Designing a minibinder against an archaeal phage tail assembly protein

The binder covers a stretch of this phage tail assembly protein made of helices and neighboring loops, where hydrophobic side chains lie among charged and polar ones. All structures and outcomes here are computational predictions, untested in the laboratory.

The target sequence is MPLKLQGVLSDKITINDYTFEVKGLSRLKAYEYLKKVQEMKLQSEDKVNVDTVCELENWLVDQAISDEKGRQLVKDLPRNEFDQVINLIFKLSGLELTPESKNS

The starting binder, 65 residues long, is QEMPFVALFPTEEDREAARALWRLVDAGAGEEEVRRAFEEFARRVGTGRANLFYHFLLALRRRRQ

Predicted starting complex, target first:
């Protein structure tokens, strides 16, 4: 019986009566995210700032949401709601880290 | 010297929670202790930002302790 795979996980969210899909990052995109985090570490000579973090968050949204209107709606959310979308992206991507469930 | 990422959190209480998590991760503390600190931090700043910060702490960790 051949191996059956689902591909990236996805979910739908609704903002202002507009519903669109949010997808988890592929393995390659998740590696790219982690490399961007490493690049922030290398800039630790006082260069990590709000713009750097914001750019990484927007990059995550751009990777996870193919719907252009959806991306704009998410980027315009208040911080607490935007944070929920970011965490959803991490959850769908296998990047939600809970120290109890992982040993690496 | 304050890590720049910590300085981005708006209140001193948030920053202290971030420092507490940072110290535990850097020291290689047990999973349960790190989890409790993470959950406390996430309640303050939101789970999304808390996860992003945690990814950064893992990247920053020099280890070899």
């Amino acid at each position: 019986m051949p191996l059956k795979l689902q591909g990236v996980l996805s979910d739908k969210i609704t903002i202002n009566d507009y519903t669109f899909e949010v997808k988890g990052l592929s393995r390659l995109k998740a590696y790219e995210y982690l490399k961007k985090v490493q690049e922030m570490k290398l800039q630790s000579e006082d260069k990590v700032n709000v713009d750097t973090v914001c750019e990484l968050e927007n990059w995550l949204v751009d990777q996870a949401i193919s719907d252009e209107k959806g991306r704009q709606l998410v980027k315009d959310l208040p911080r607490n709601e935007f944070d929920q979308v970011i965490n959803l992206i991490f959850k769908l991507s296998g990047l939600e880290l809970t120290p109890e469930s992982k040993n690496s | 010297q304050e890590m720049p990422f910590v300085a981005l959190f708006p209140t001193e209480e948030d920053r202290e929670a971030a420092r507490a998590l940072w110290r535990l991760v850097d020291a290689g503390a047990g999973e349960e202790e790190v989890r409790r600190a993470f959950e406390e931090f996430a309640r303050r700043v939101g789970t999304g930002r808390a996860n992003l910060f945690y990814h950064f702490l893992l990247a920053l960790r020099r280890r070899r302790q």

Each mutant is built from the best design so far and compared with it. Replacements are always in the binder.

What follows from changing Arg49 to Lys and Leu60 to Phe? Arg49 forms a salt bridge with the target's Glu57, lies near its like-charged Arg79 and makes a backbone hydrogen bond to its Asp83, while Leu60 rests against its Lys41. Predicted binding is greatly reduced. No reliable binding mode emerges, and neither replacement can be blamed individually.

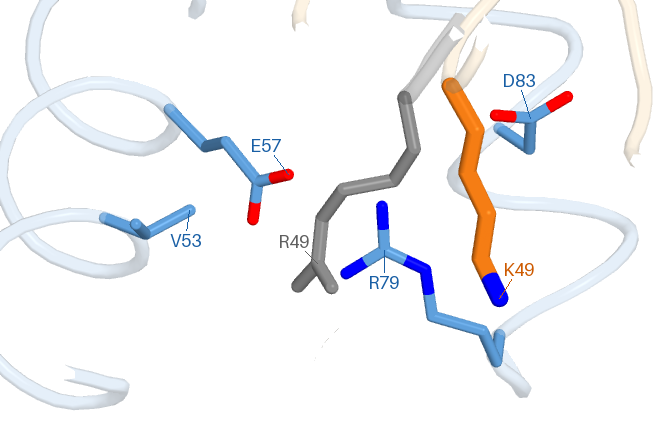
Arg49 to Lys near target Glu57, Arg79 and Asp83, with the old side chain gray, the new one orange and target residues blue. Throughout, dashed lines are the polar contacts of just the one model drawn; only those that persist from model to model count as bonds in the text.

Does it matter if Glu32, which has no lasting target contact, becomes Arg, and Gly46, which grazes the target's Asp83, becomes Asn? The mutant ranks far worse and cannot be placed with confidence. Gly46 sits in a loop that may need glycine's flexibility, though the accompanying charge reversal could also be responsible.

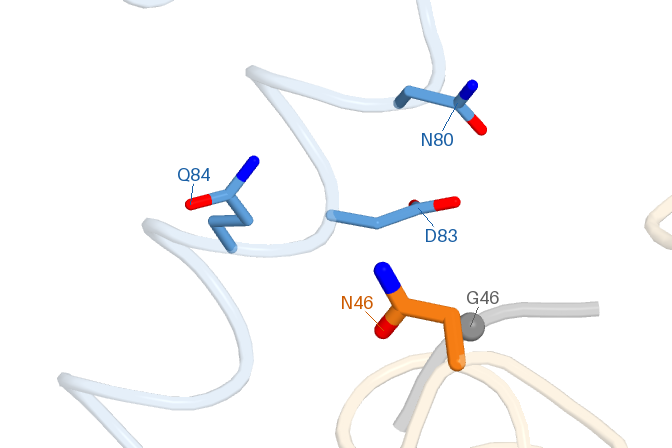
Gly46 to Asn, with target Asn80, Asp83 and Gln84.

What about Glu31 to Arg, in the third helix, where the glutamate brushes the target's Lys102 and Asn103? Predicted binding is improved, and the replacement stays. Arg31 lightly touches the target's Glu100, so a positive charge may suit that acidic neighbor. Binder Phe5 and His55 also gain contacts with target Met40 and Leu34, respectively.

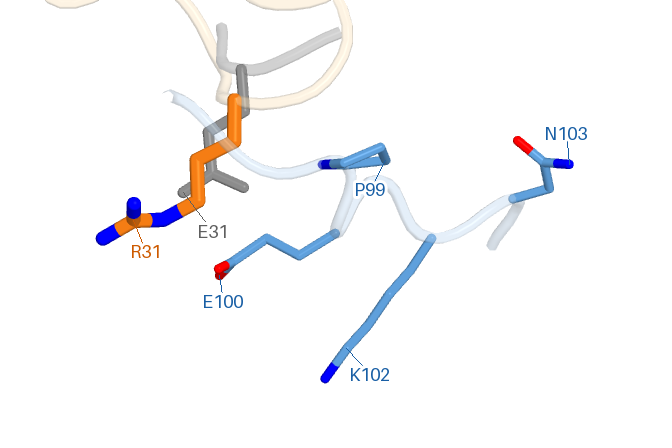
Glu31 to Arg, with target Glu100, Lys102 and Asn103.

In the fourth helix, Phe56 lies against the target's Val37, Met40 and Lys41. What does Phe56 to Tyr do? The modelled interaction gets stronger, so tyrosine is carried forward. It keeps the first two partners and trades the lysine for the target's Leu42. The ring probably preserves hydrophobic packing while the hydroxyl extends its reach.

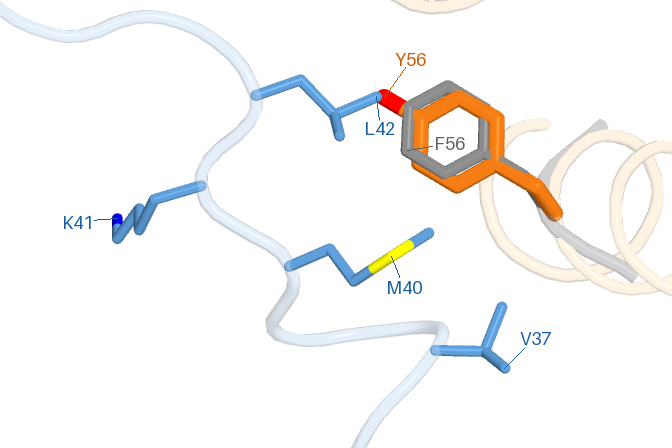
Phe56 to Tyr, with target Val37, Met40, Lys41 and Leu42.

How do Leu8 to Val, Arg49 to His and Leu52 to Asn fare together? Leu8 contacts the target's Val48, Val50 and Val53, Arg49 pairs with its Glu57, and Leu52 meets its Glu57 and Phe90. This is a much poorer predicted binder, with no dependable placement. Losing two leucines plausibly costs hydrophobic packing, but the three effects cannot be separated.

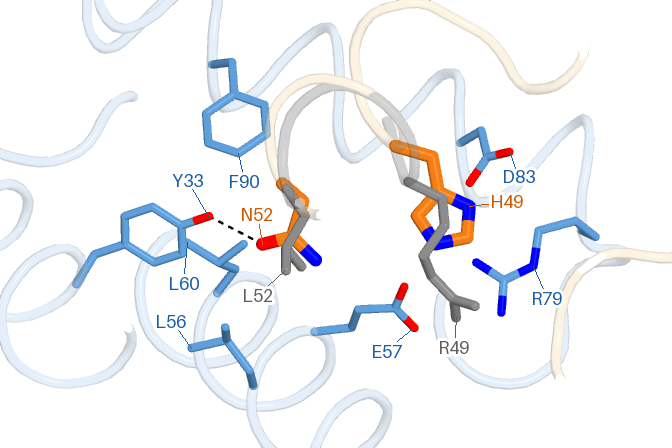
Leu52 to Asn and Arg49 to His, with target Glu57, Arg79, Asp83 and Phe90.

Tyr56 spans the target's Val37, Met40 and Leu42. What happens with Tyr56 to Val? The modelled interaction gets much weaker. Valine reaches only the target's Val37, and binder Arg49 loses its salt bridge. A short branched side chain apparently cannot cover this patch, even though it is hydrophobic.

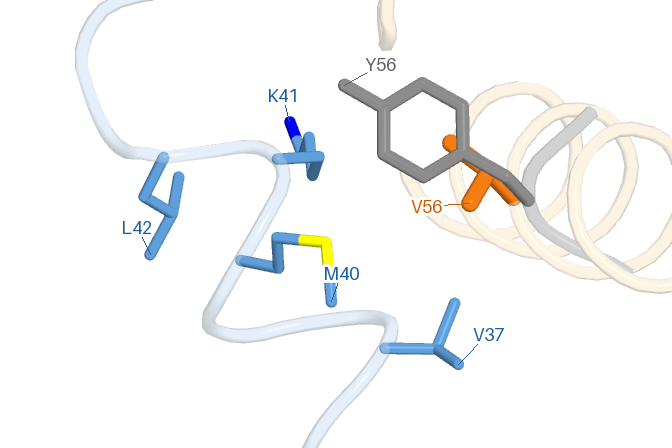
Tyr56 to Val, with target Val37, Met40 and Leu42.

What is the effect of Phe5 to Arg in the first helix, where the ring sits against the target's Met40, Leu42 and Val53? It is predicted to impair binding severely. The binder shifts, and arginine only skims target residues Leu42 to Glu45. A charged group is probably a poor substitute for a ring among hydrophobic neighbors.

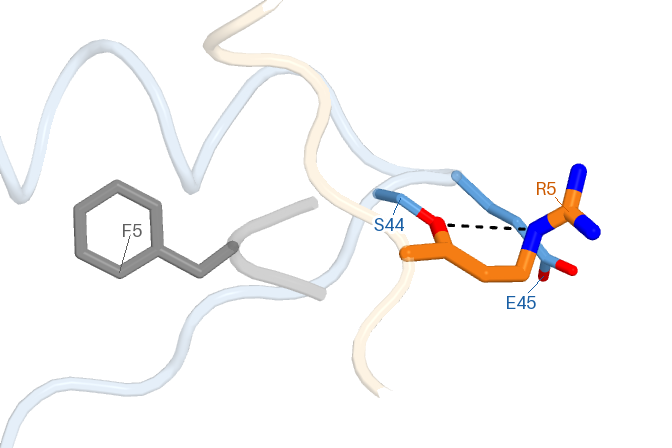
Phe5 to Arg near target Ser44 and Glu45, with the old binder laid onto the new pose.

What comes of combining Leu8 to Met, Phe38 to Val and Arg49 to Gln? Leu8 touches the target's Val48, Val50 and Val53, Phe38 its Leu97, and Arg49 its Glu57 and Asp83. The mutant ranks far worse, and its position on the target is uncertain. Shrinking Phe38 may remove useful packing, although three contact sites change at once.

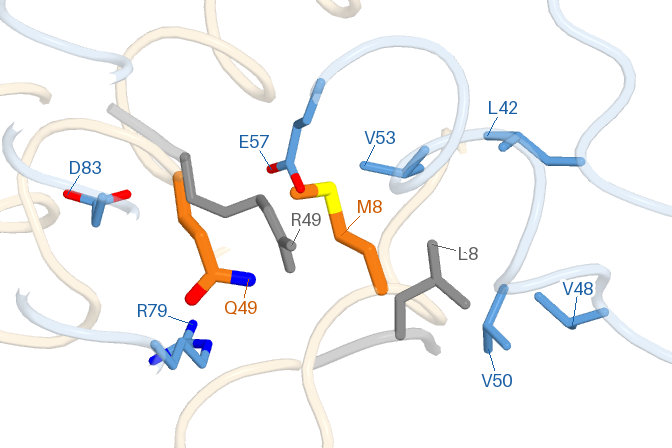
Arg49 to Gln and Leu8 to Met, laid onto the earlier design's pose, with target Val48, Val50, Val53, Glu57 and Asp83.

Asn51 hydrogen-bonds to the target's Asn87 and the backbone of its Leu97, and touches its Phe90 and Glu96. How does Asn51 to Met perform? Predicted binding is sharply reduced. Methionine contacts the target's Phe90, Glu96 and Leu97, but both hydrogen bonds vanish and the binder moves. Those bonds likely hold the helix in register.

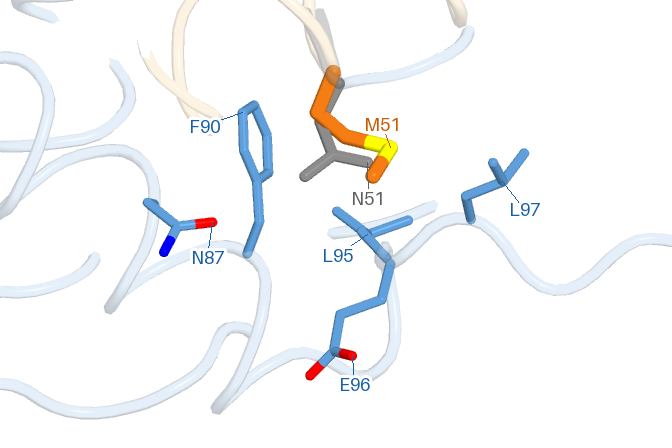
Asn51 to Met, with target Asn87, Phe90, Glu96 and Leu97.

And Thr47 to Ser, at the start of the fourth helix? Threonine makes a backbone hydrogen bond to the target's Asp83 and leans on its Asn87. The mutant is a better predicted binder and becomes the best design so far. Serine keeps the same contacts, which leaves the gain unexplained.

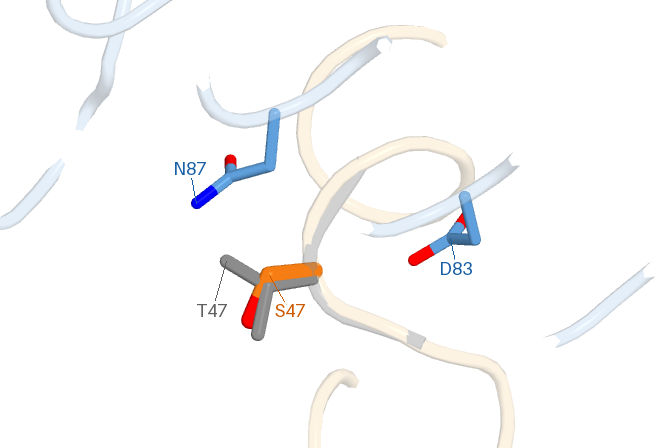
Thr47 to Ser, with target Asp83 and Asn87.

Arg35 only grazes the target's Thr98, and Leu58 has no consistent target partner. What do Arg35 to Tyr and Leu58 to Glu bring? Together they are predicted to improve binding, and both are kept. Tyr35 lies along the target's Leu97, Thr98 and Pro99, binder Arg31 also reaches that leucine, and Glu58 has no lasting contact. A flat ring plausibly suits this loop, though neither replacement is tested alone.

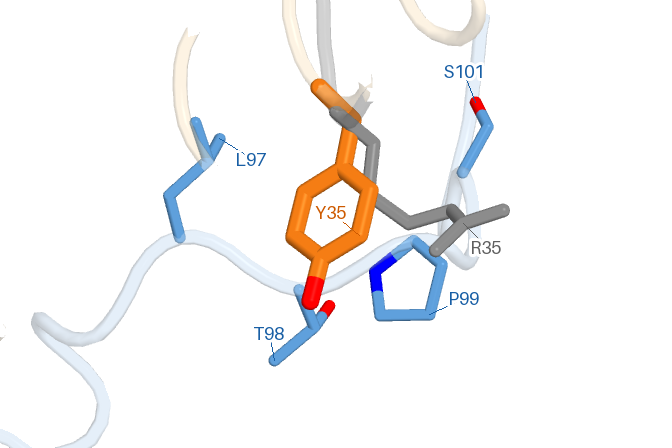
Arg35 to Tyr, with target Leu97, Thr98 and Pro99.

Where does Tyr56 to Ser lead, given that tyrosine covers the target's Val37, Met40 and Leu42? The mutant ranks worse. Serine scarcely reaches the target's Val37, suggesting that a hydroxyl without the ring is insufficient. The contacts do not explain why the penalty is milder than with valine.

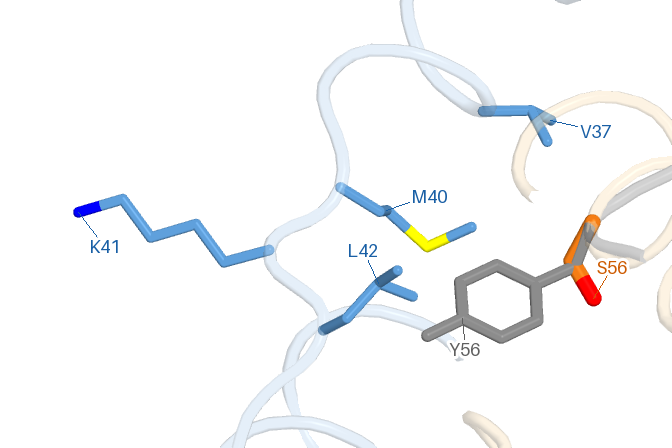
Tyr56 to Ser, with target Val37, Met40 and Leu42.

What if hydroxyls are redistributed through Phe38 to Tyr, Tyr54 to Phe and Tyr56 to Phe? The first two residues touch the target's Leu97, and the third its Val37, Met40 and Leu42. Predicted binding is greatly reduced. Both leucine contacts survive, but Phe56 meets only the target's Val37 and Lys41. Binder Arg49 loses its salt bridge, and binder Asn51 its bond to target Asn87. This fits the earlier preference for Tyr56, though the other replacements may contribute.

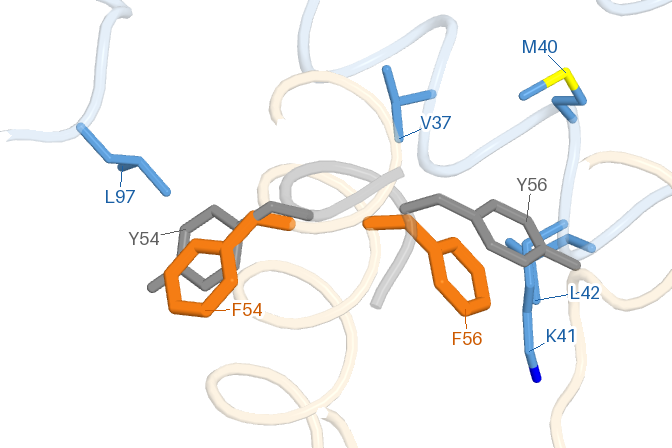
Tyr56 to Phe and Tyr54 to Phe, with target Val37, Met40, Lys41, Leu42 and Leu97.

How does Tyr56 to Arg fare on that same patch of target Val37, Met40 and Leu42? The modelled interaction gets far weaker, with no trustworthy binding mode. Length alone seems inadequate, and a positive charge may sit badly among hydrophobic groups and beside the target's Lys41.

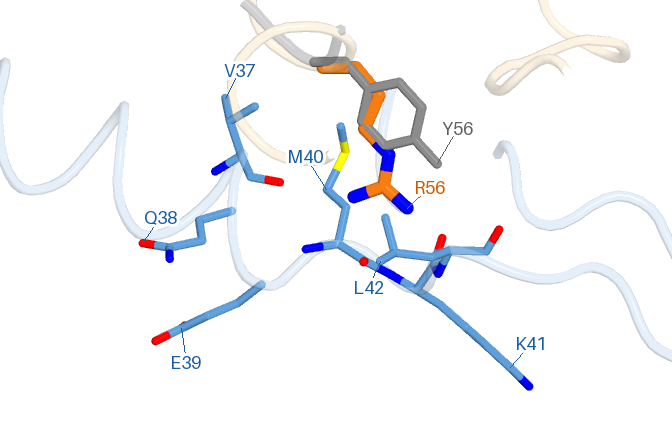
Tyr56 to Arg, laid onto the earlier design's pose, with target Val37, Met40, Lys41 and Leu42.

Gly48 makes a backbone hydrogen bond to the target's Asp83. What is the result of Gly48 to Phe? The mutant is a far poorer predicted binder and finds no convincing placement. The helix probably approaches the target too closely here to accommodate a ring.

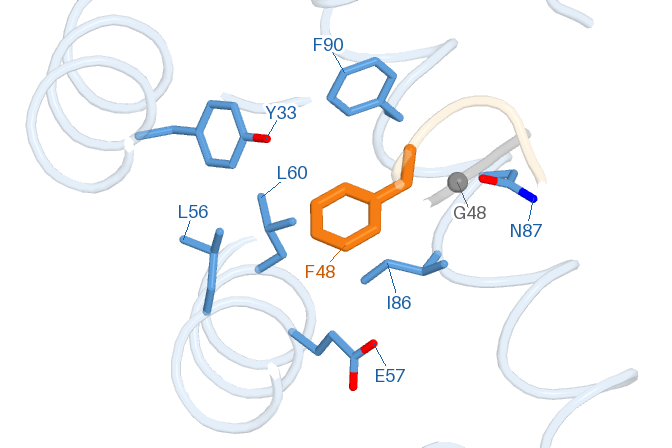
Gly48 to Phe, with target Tyr33, Glu57, Ile86, Asn87 and Phe90.

What happens with Met3 to Asp, Ala7 to Lys and Arg49 to Met? The first two lack regular target contacts, while Arg49 pairs with the target's Glu57, lies near its Arg79 and bonds through the backbone to its Asp83. Predicted binding is improved, and all three are retained. Asp3 forms a salt bridge with the target's Lys41, Lys7 has no steady partner, and Met49 keeps the backbone bond while giving up both the salt bridge and the like-charge encounter. The new ion pair and relief of repulsion could each help, but the credit cannot be divided.

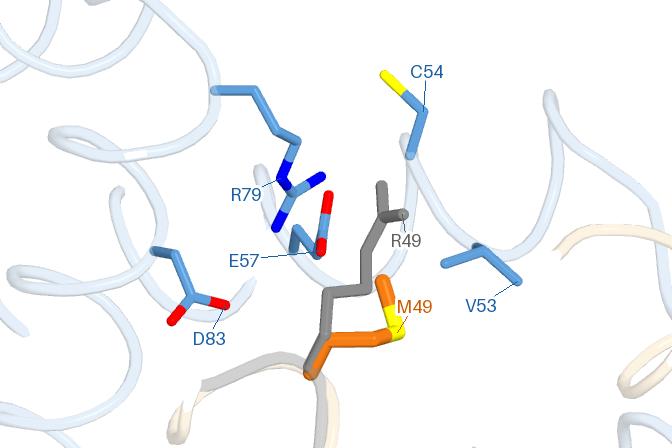
Arg49 to Met, with target Val53, Glu57, Arg79 and Asp83.

What about Gly48 to His, again at the backbone bond to the target's Asp83? The mutant ranks far worse. Histidine hydrogen-bonds to the target's Glu57, makes a backbone bond to its Asn87 and touches its Asp83 and Ile86. However, binder positions 47, 48 and 49 all lose their backbone bonds to that aspartate. As with phenylalanine, bulk seems to disrupt the close fit.

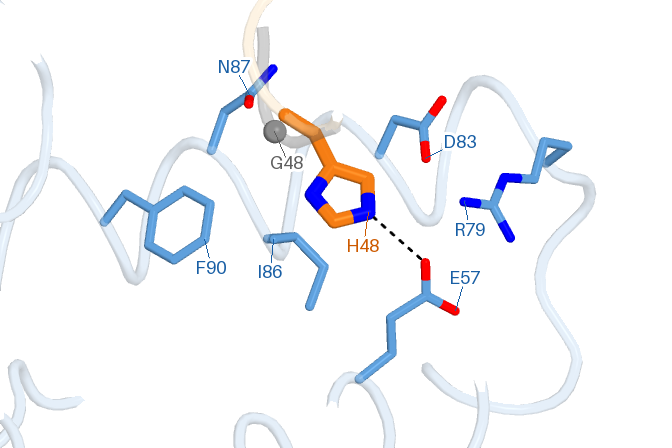
Gly48 to His, with target Glu57, Asp83, Ile86 and Asn87.

Leu8 now rests on the target's Asn49, and Val45 brushes its Asp83. How do Leu8 to Phe and Val45 to Pro turn out? They are predicted to impair binding heavily, leaving no reliable model of the complex. Proline may distort the third helix, or the ring may crowd the interface.

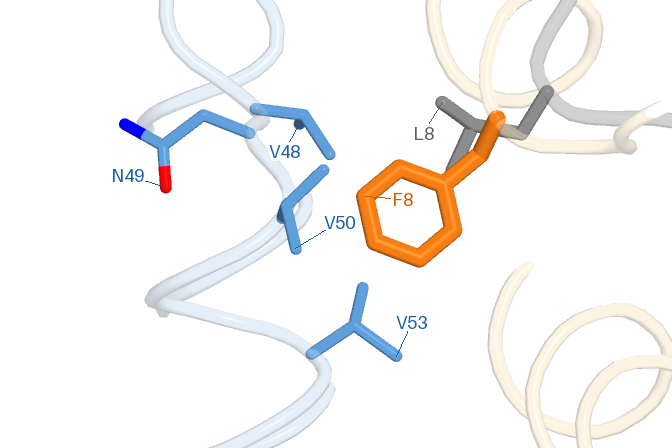
Leu8 to Phe, with target Val48, Asn49, Val50 and Val53.

The best design overall carries Asp3, Lys7, Arg31, Tyr35, Ser47, Met49, Tyr56 and Glu58. It ranks far better than the start, and its interface is predicted with confidence.

Its sequence is QEDPFVKLFPTEEDREAARALWRLVDAGAGREEVYRAFEEFARRVGSGMANLFYHYLEALRRRRQ

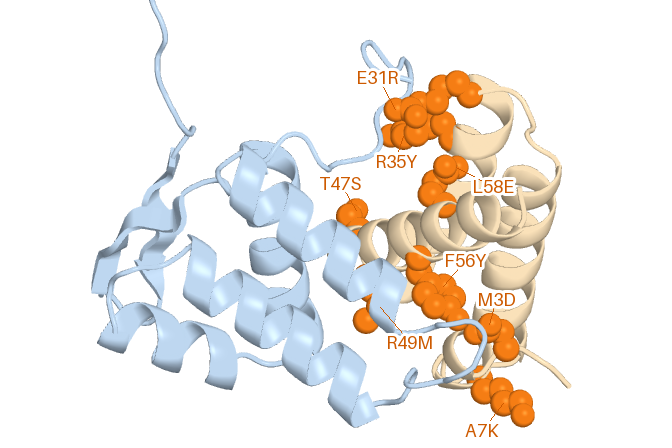
The final complex, with the target pale blue, the binder pale orange and side chains that differ from the start as orange spheres.

The predictions favor a binder whose fourth helix carries most of the interface. Ser47 and Gly48 keep its first turn compact, and with Met49 they offer backbone hydrogen bonds to the target's Asp83. Position 51 favors an amide that bonds to the target's Asn87 and Leu97 backbone. Position 56 favors tyrosine beside the target's Val37. Binder Leu52 and His55 flank the target's Phe90, with histidine also bonding to its Tyr33, though neither is tested alone.

Around this core, the models favor hydrophobic Phe5 and positive Arg31. The best design also sets the rings of Tyr35, Phe38 and Tyr54 against the target's Leu97, and acidic Asp3 against its Lys41, although their individual worth is unresolved. The predictions argue against bulk at binder position 48, losing the hydrogen bonds at 51, arginine at 5, and small or positively charged side chains at 56.